A methionine on a helix of the target, a bacterial ubiquitin-like domain-containing protein, lay within reach of several nanobody residues in the starting model. The site ran from this helix to a neighbouring strand, and the nanobody met it largely through CDR3 and the adjoining framework. All structures and binding effects described here were computed, and would need to be confirmed by experiment.

Target sequence: MGKVRVTIMDTTGSKSQEASLPDDAPVRRIVAKLVQMMSLPTTGPDGQPMSYKFHHKASGTQLTDEQTLADANVQDGDVLRLQPEITAGRAIG

Starting nanobody sequence: QLQLVESGGGLVQAGGSMRLSCAASRNIITYTVGWHRQAPGKQRELVAKISSGGPDYADSVKGRFTISRDNTKNTVYLQMNSLKVEDTAVYYCAARLTGSEINLWGQGTQVTVSS

Residues were numbered sequentially along each chain, without an antibody numbering scheme. Each round compared one mutation with the baseline, the best design up to that point.

Round 1 introduced L97D in CDR3, where the leucine had rested against Gln36 and Met37 of the target helix. The variant ranked higher and became the baseline. Asp97 still touched Met37 and now also lay against target Lys33, forming a salt bridge that probably accounted for the gain.

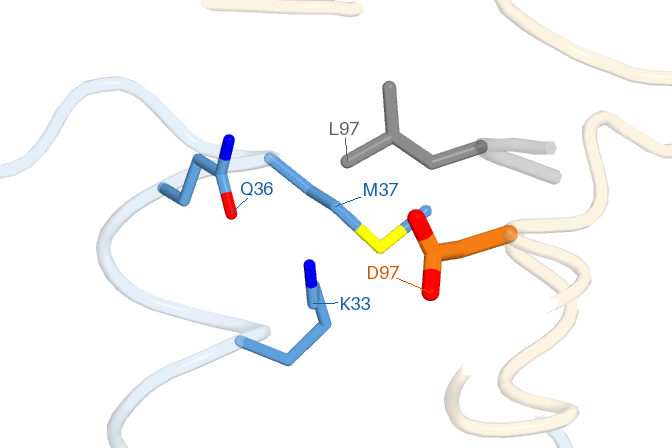
L97D is shown with the old side chain in gray, the new one in orange, and target Lys33, Gln36 and Met37 in blue. The close-ups each come from a single predicted structure, whose polar contacts are dashed; a bond that most other predictions lack is treated as absent in the text.

In round 2, I102Y replaced a CDR3 isoleucine nestled among target Leu21, Ile30, Lys33, Leu34 and Met37. Computed binding went down sharply, and the complex could not be modelled reliably. Tyrosine was probably too large for this mostly hydrophobic pocket between helix and strand.

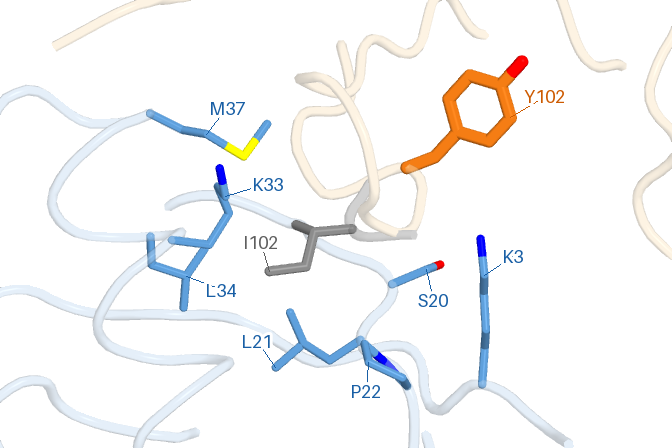
I102Y is overlaid on the earlier pose, with target Leu21, Lys33, Leu34 and Met37.

Round 3 tried I102N, exchanging the same pocket-filling isoleucine for a polar residue of similar size. This variant ranked far lower, with no dependable binding geometry. Size alone seemed insufficient, perhaps because an amide sheds water at a cost that nonpolar neighbours cannot repay.

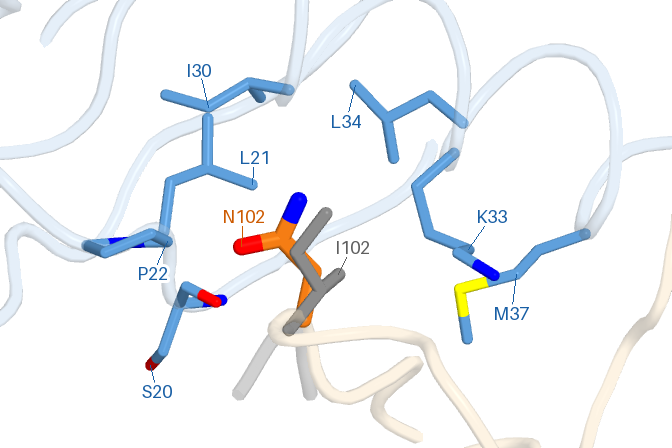
I102N is overlaid on the earlier pose, with target Leu21, Ile30, Leu34 and Met37.

Round 4 made S100T at a CDR3 serine that leaned on target Lys33. Computed binding was essentially unchanged, and the baseline kept serine. Threonine made the same contact, its extra methyl group apparently adding little.

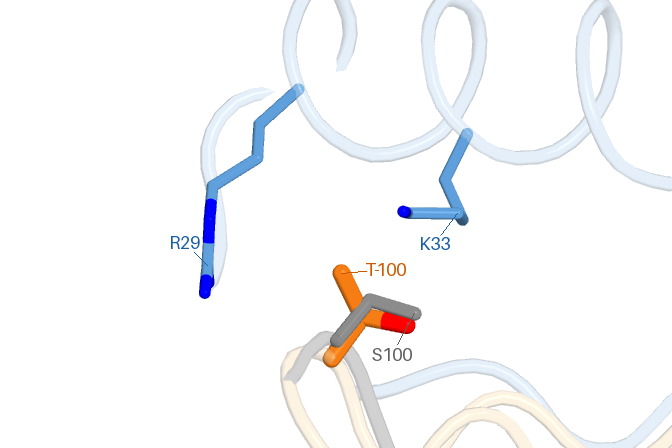
S100T is shown near target Arg29 and Lys33.

In round 5, R96L replaced a CDR3 arginine that only grazed target Lys3. The mutation was predicted to boost binding and was carried forward with L97D. Leu96 had equally little contact with Lys3, so new packing did not explain the result. Removing a positive charge near the lysine may have eased repulsion.

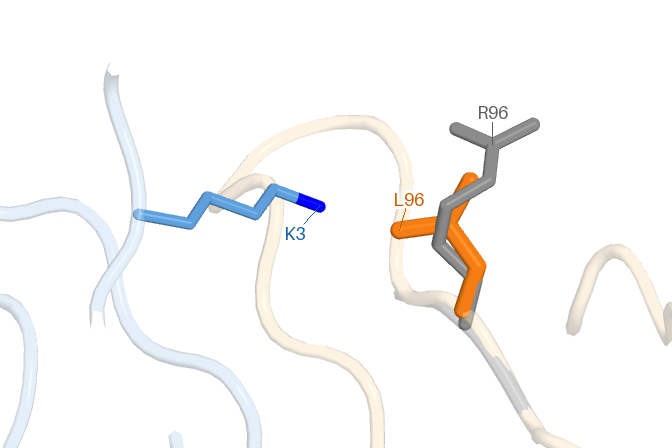
R96L is shown beside target Lys3.

Round 6 tested I102R, at the isoleucine held between target Leu21 and the helix. The design ranked far below the baseline and yielded no trustworthy model of the complex. A long, charged side chain was presumably hard to bury among the pocket's hydrophobic residues.

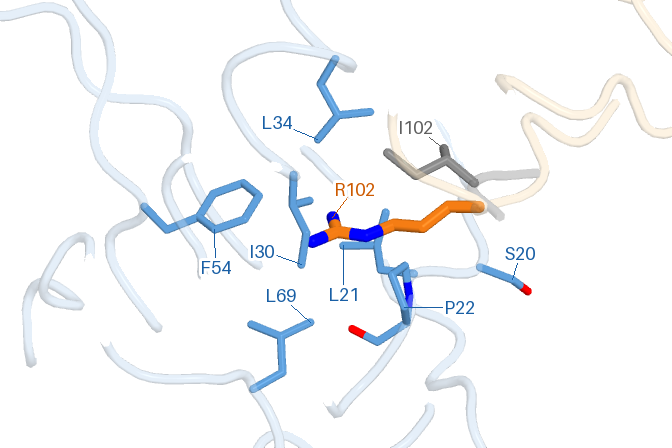
I102R is overlaid on the earlier pose, with target Leu21, Ile30, Leu34, Phe54 and Leu69.

Round 7 applied L96T to the recently introduced leucine, which just brushed target Lys3. The two designs ranked about equally, and leucine stayed. Thr96 made no persistent target contact, while nanobody Asn103 gained packing against target Ser20. The tie suggested that losing arginine had mattered more at position 96 than acquiring leucine.

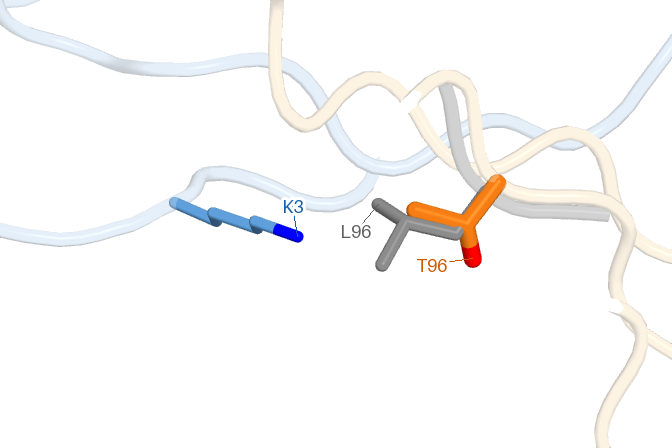
L96T is shown beside target Lys3.

In round 8, D97Q put a neutral amide in place of the aspartate that touched target Met37 and paired with Lys33. Computed binding went down steeply. Gln97 only skimmed Gln36 and Met37, and nanobody Tyr31 lost its contact with Met37, although nanobody Glu101 gained one with target Pro22. Loss of the salt bridge was the likeliest cause.

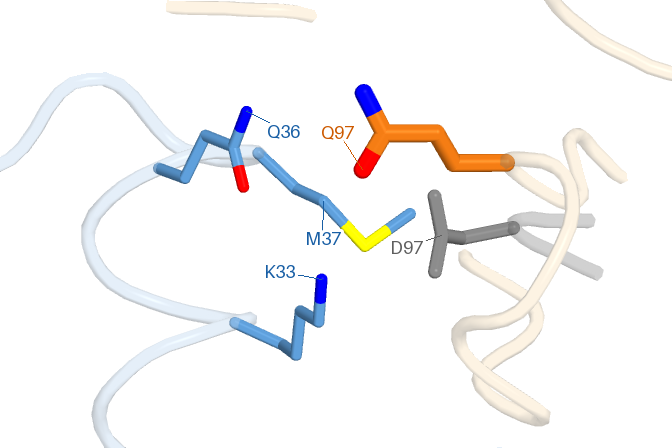
D97Q is shown with target Lys33, Gln36 and Met37.

Round 9 moved to CDR1 with R26L, removing an arginine that hydrogen-bonded to the backbone of target Met37. Computed binding went up, and the mutation joined L97D and R96L in the baseline. Leu26 itself hardly reached Met37, but nanobody framework residue Gln3 now packed against target Met38 and made a backbone hydrogen bond to target Gln17. The benefit may therefore have been indirect, arising from a shift in how the nanobody sat.

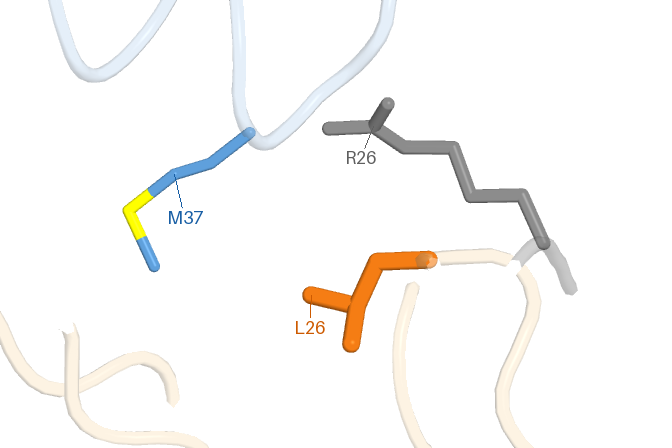
R26L is shown near target Met37, with the previous nanobody overlaid on the new pose.

Round 10 examined N103S, at a CDR3 asparagine whose backbone hydrogen-bonded to that of Ser20 in the target strand. The ranking hardly moved, and asparagine was retained. Ser103 preserved the bond, as was reasonable for an interaction between main-chain atoms.

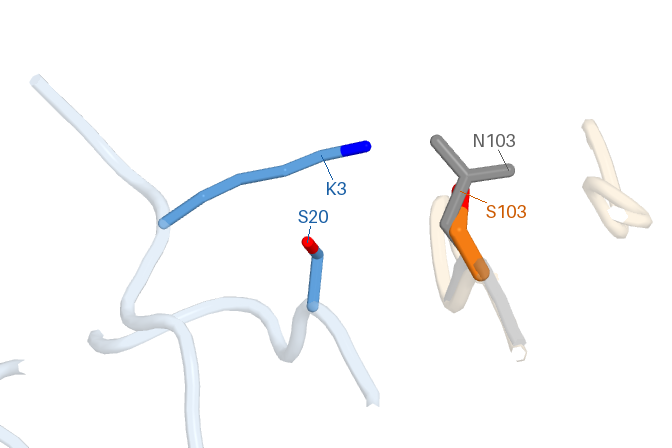
N103S is shown with target Lys3 and Ser20.

In round 11, N103E placed a negative charge on the same backbone partner of target Ser20. Computed binding stayed about level, leaving the baseline as it was. Glu103 kept the backbone bond and formed a salt bridge with target Lys3, while nanobody Leu104 picked up contact with target Ala19. These additions brought no clear benefit, possibly because water competed for the charged groups.

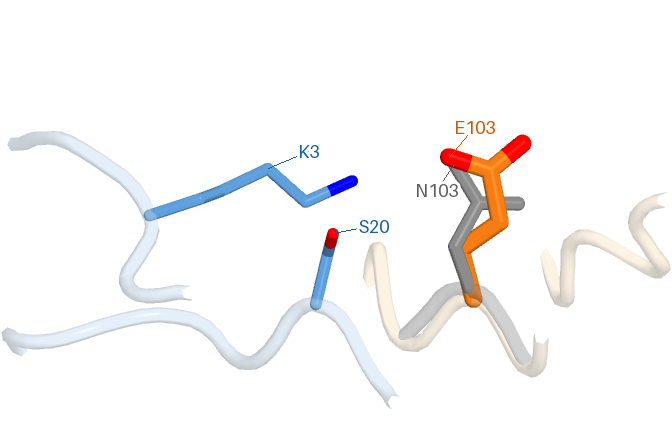
N103E is shown with target Lys3 and Ser20.

Round 12 substituted a hydrophobic residue, through N103L, for the asparagine paired with target Ser20. The variant ranked alongside the baseline and was not adopted. Leu103 packed against Ser20 and maintained the backbone bond. With four different side chains performing alike, this position appeared to contribute mainly through its main chain.

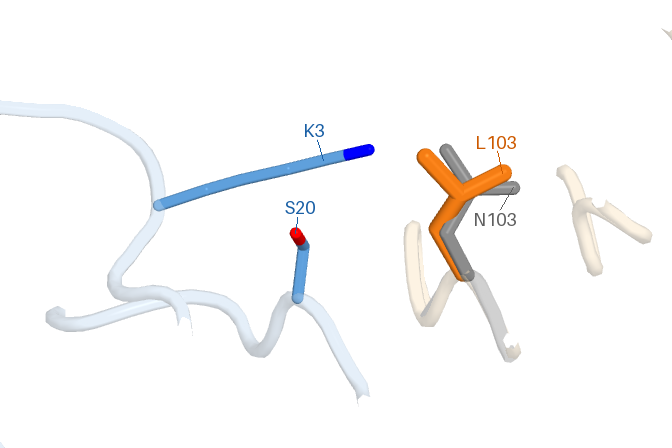
N103L is shown with target Lys3 and Ser20.

Round 13 made D97M, replacing the aspartate that contacted target Lys33 and Met37. This was predicted to diminish binding greatly. Met97 lay against Lys33, Gln36 and Met37 but could form no salt bridge. Elsewhere in the nanobody, Glu101 gained contact with target Pro22, Gln3 lost its hold on Gln17 and Met38, and Ser100 left Lys33. Broader packing at position 97 apparently could not replace the charge pair.

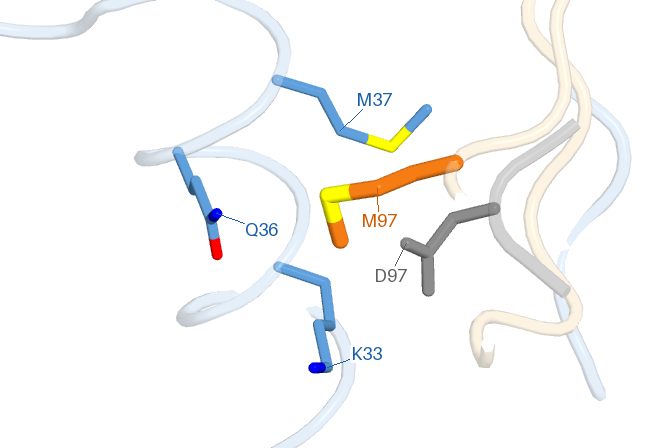
D97M is shown with target Lys33, Gln36 and Met37.

In round 14, I102P put proline where isoleucine had reached toward target Leu21, Ile30 and Leu34. The variant ranked much lower, and its placement on the target was uncertain. Proline would probably underfill the pocket, and its ring might distort the backbone next to the pairing with target Ser20.

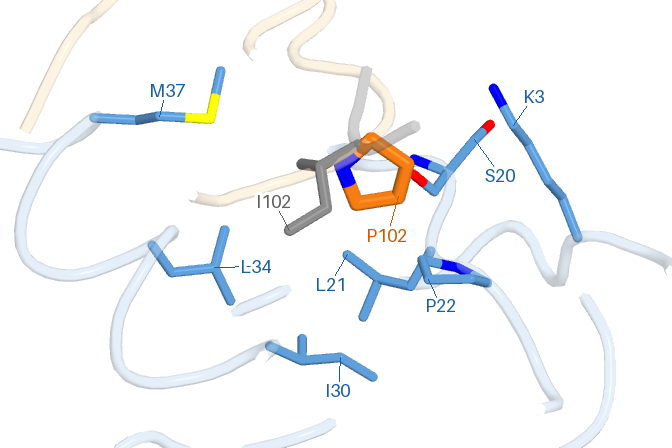
I102P is overlaid on the earlier pose, with target Ser20, Leu21, Ile30, Leu34 and Met37.

Round 15 introduced S100D at the serine resting on target Lys33. Computed binding went down. Asp100 formed a salt bridge with target Arg29 but no longer touched Lys33. The new pair may not have repaid the loss of a contact that both serine and threonine had supplied.

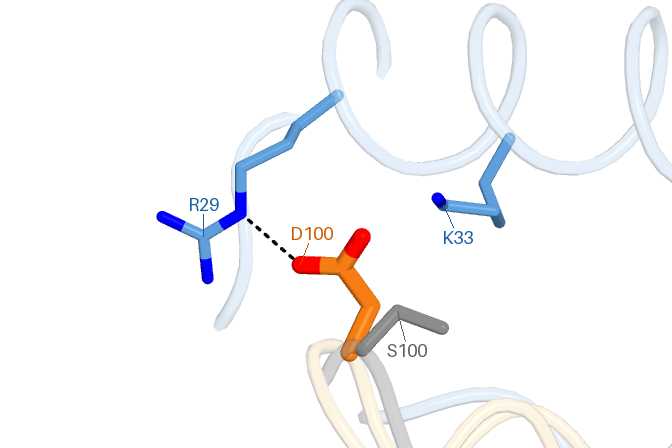
S100D is shown near target Arg29 and Lys33.

In round 16, Y31N shortened a CDR1 tyrosine that lay against target Met37. The design ranked lower than the baseline. Asn31 scarcely reached the methionine, and nanobody Gln3 lost its hydrogen bond to target Gln17. Aromatic rings pack well against methionine, and the small amide probably left it less covered.

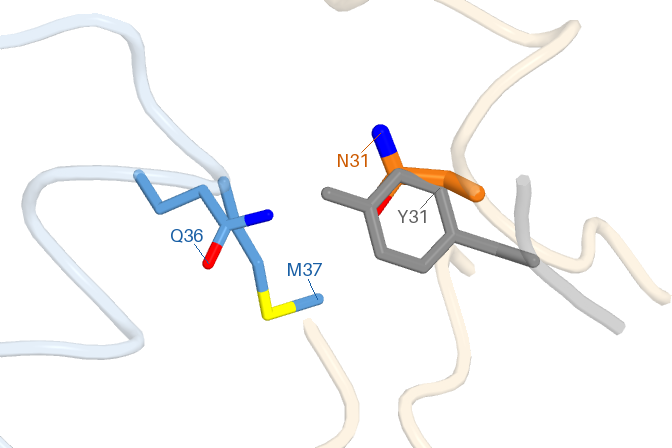
Y31N is shown near target Gln36 and Met37.

Round 17 repeated D97Q, now on the baseline carrying R26L, where the aspartate still touched target Met37 and bridged to Lys33. The variant again ranked far lower. Gln97 made only glancing contact with Gln36 and Met37. No contacts were lost elsewhere this time, which strengthened the inference that the aspartate's own interactions were responsible.

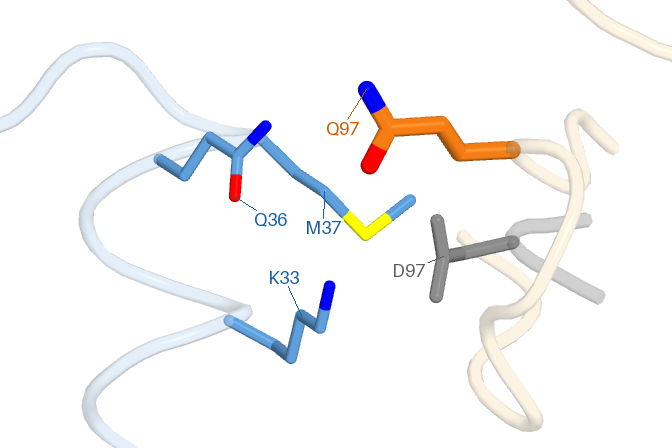
D97Q is shown with target Lys33, Gln36 and Met37.

Round 18 tried D97S, placing a small hydroxyl side chain where aspartate had engaged target Lys33 and Met37. Computed binding went down by a wide margin. Ser97 retained only the Met37 contact, and nanobody Gln3 disengaged from target Gln17 and Met38. Like glutamine and methionine, serine lacked a charge to pair with Lys33, the likely common cause.

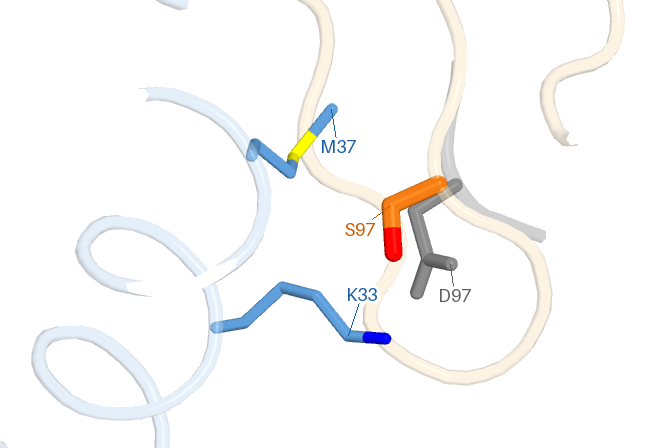
D97S is shown with target Lys33 and Met37.

In round 19, L104Y enlarged a CDR3 leucine that sat against target Gln17 and Met37. The mutation was predicted to diminish binding and was not kept. Tyr104 held both contacts and also reached target Leu34. Near the nanobody's N terminus, Gln1 gained packing with target Met38 and a backbone hydrogen bond to Ser39, and Leu2 met target Met37. However, nanobody Gln3 lost Gln17 and Met38, and Tyr31 lost Met37, suggesting that the bulkier ring had displaced a more favourable arrangement.

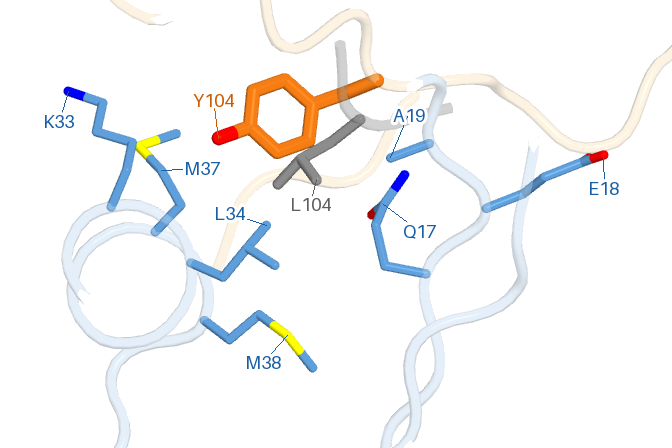
L104Y is shown with target Gln17, Leu34, Met37 and Met38.

The best design overall carried R26L, R96L and L97D. It ranked far higher than the starting nanobody, and its interface was predicted with confidence.

Final nanobody sequence: QLQLVESGGGLVQAGGSMRLSCAASLNIITYTVGWHRQAPGKQRELVAKISSGGPDYADSVKGRFTISRDNTKNTVYLQMNSLKVEDTAVYYCAALDTGSEINLWGQGTQVTVSS

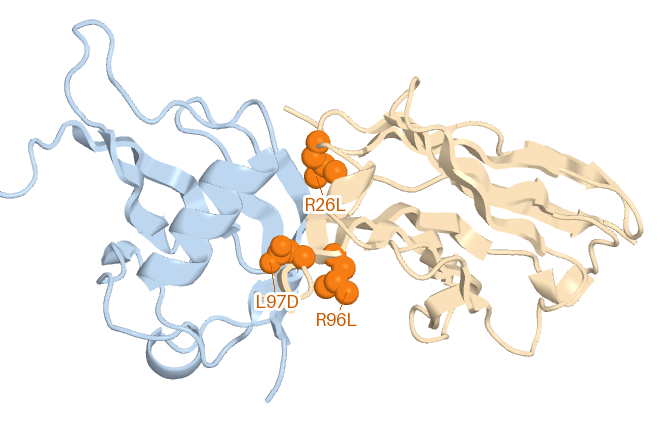
The whole final complex is shown with the target in pale blue, the nanobody in pale orange, and the side chains that differ from the start as orange spheres.

Taken together, the predictions favoured a binder with a branched hydrophobic residue at position 102 and an acidic one at position 97. Ile102 filled the pocket formed by target Leu21, Ile30, Lys33, Leu34 and Met37, while Asp97 paired with Lys33. Around these, the models preferred nanobody Tyr31 and Leu104 against target Met37, and a small neutral residue, serine or threonine, at position 100. Along the target strand, position 103 supplied a backbone hydrogen bond and tolerated varied side chains. Nanobody Trp105 also bonded to that strand and Arg44 paired with target Glu18, although neither was varied.

The predictions argued against aromatic, polar, charged or proline replacements at nanobody position 102, and against neutral residues at 97. They also disfavoured asparagine at 31, tyrosine at 104, and arginine at the peripheral positions 26 and 96, where leucine ranked higher. A salt bridge was not a benefit in itself: an acidic side chain was predicted to boost binding when it paired with target Lys33 from position 97, to make little difference with Lys3 from 103, and to diminish binding with Arg29 from 100.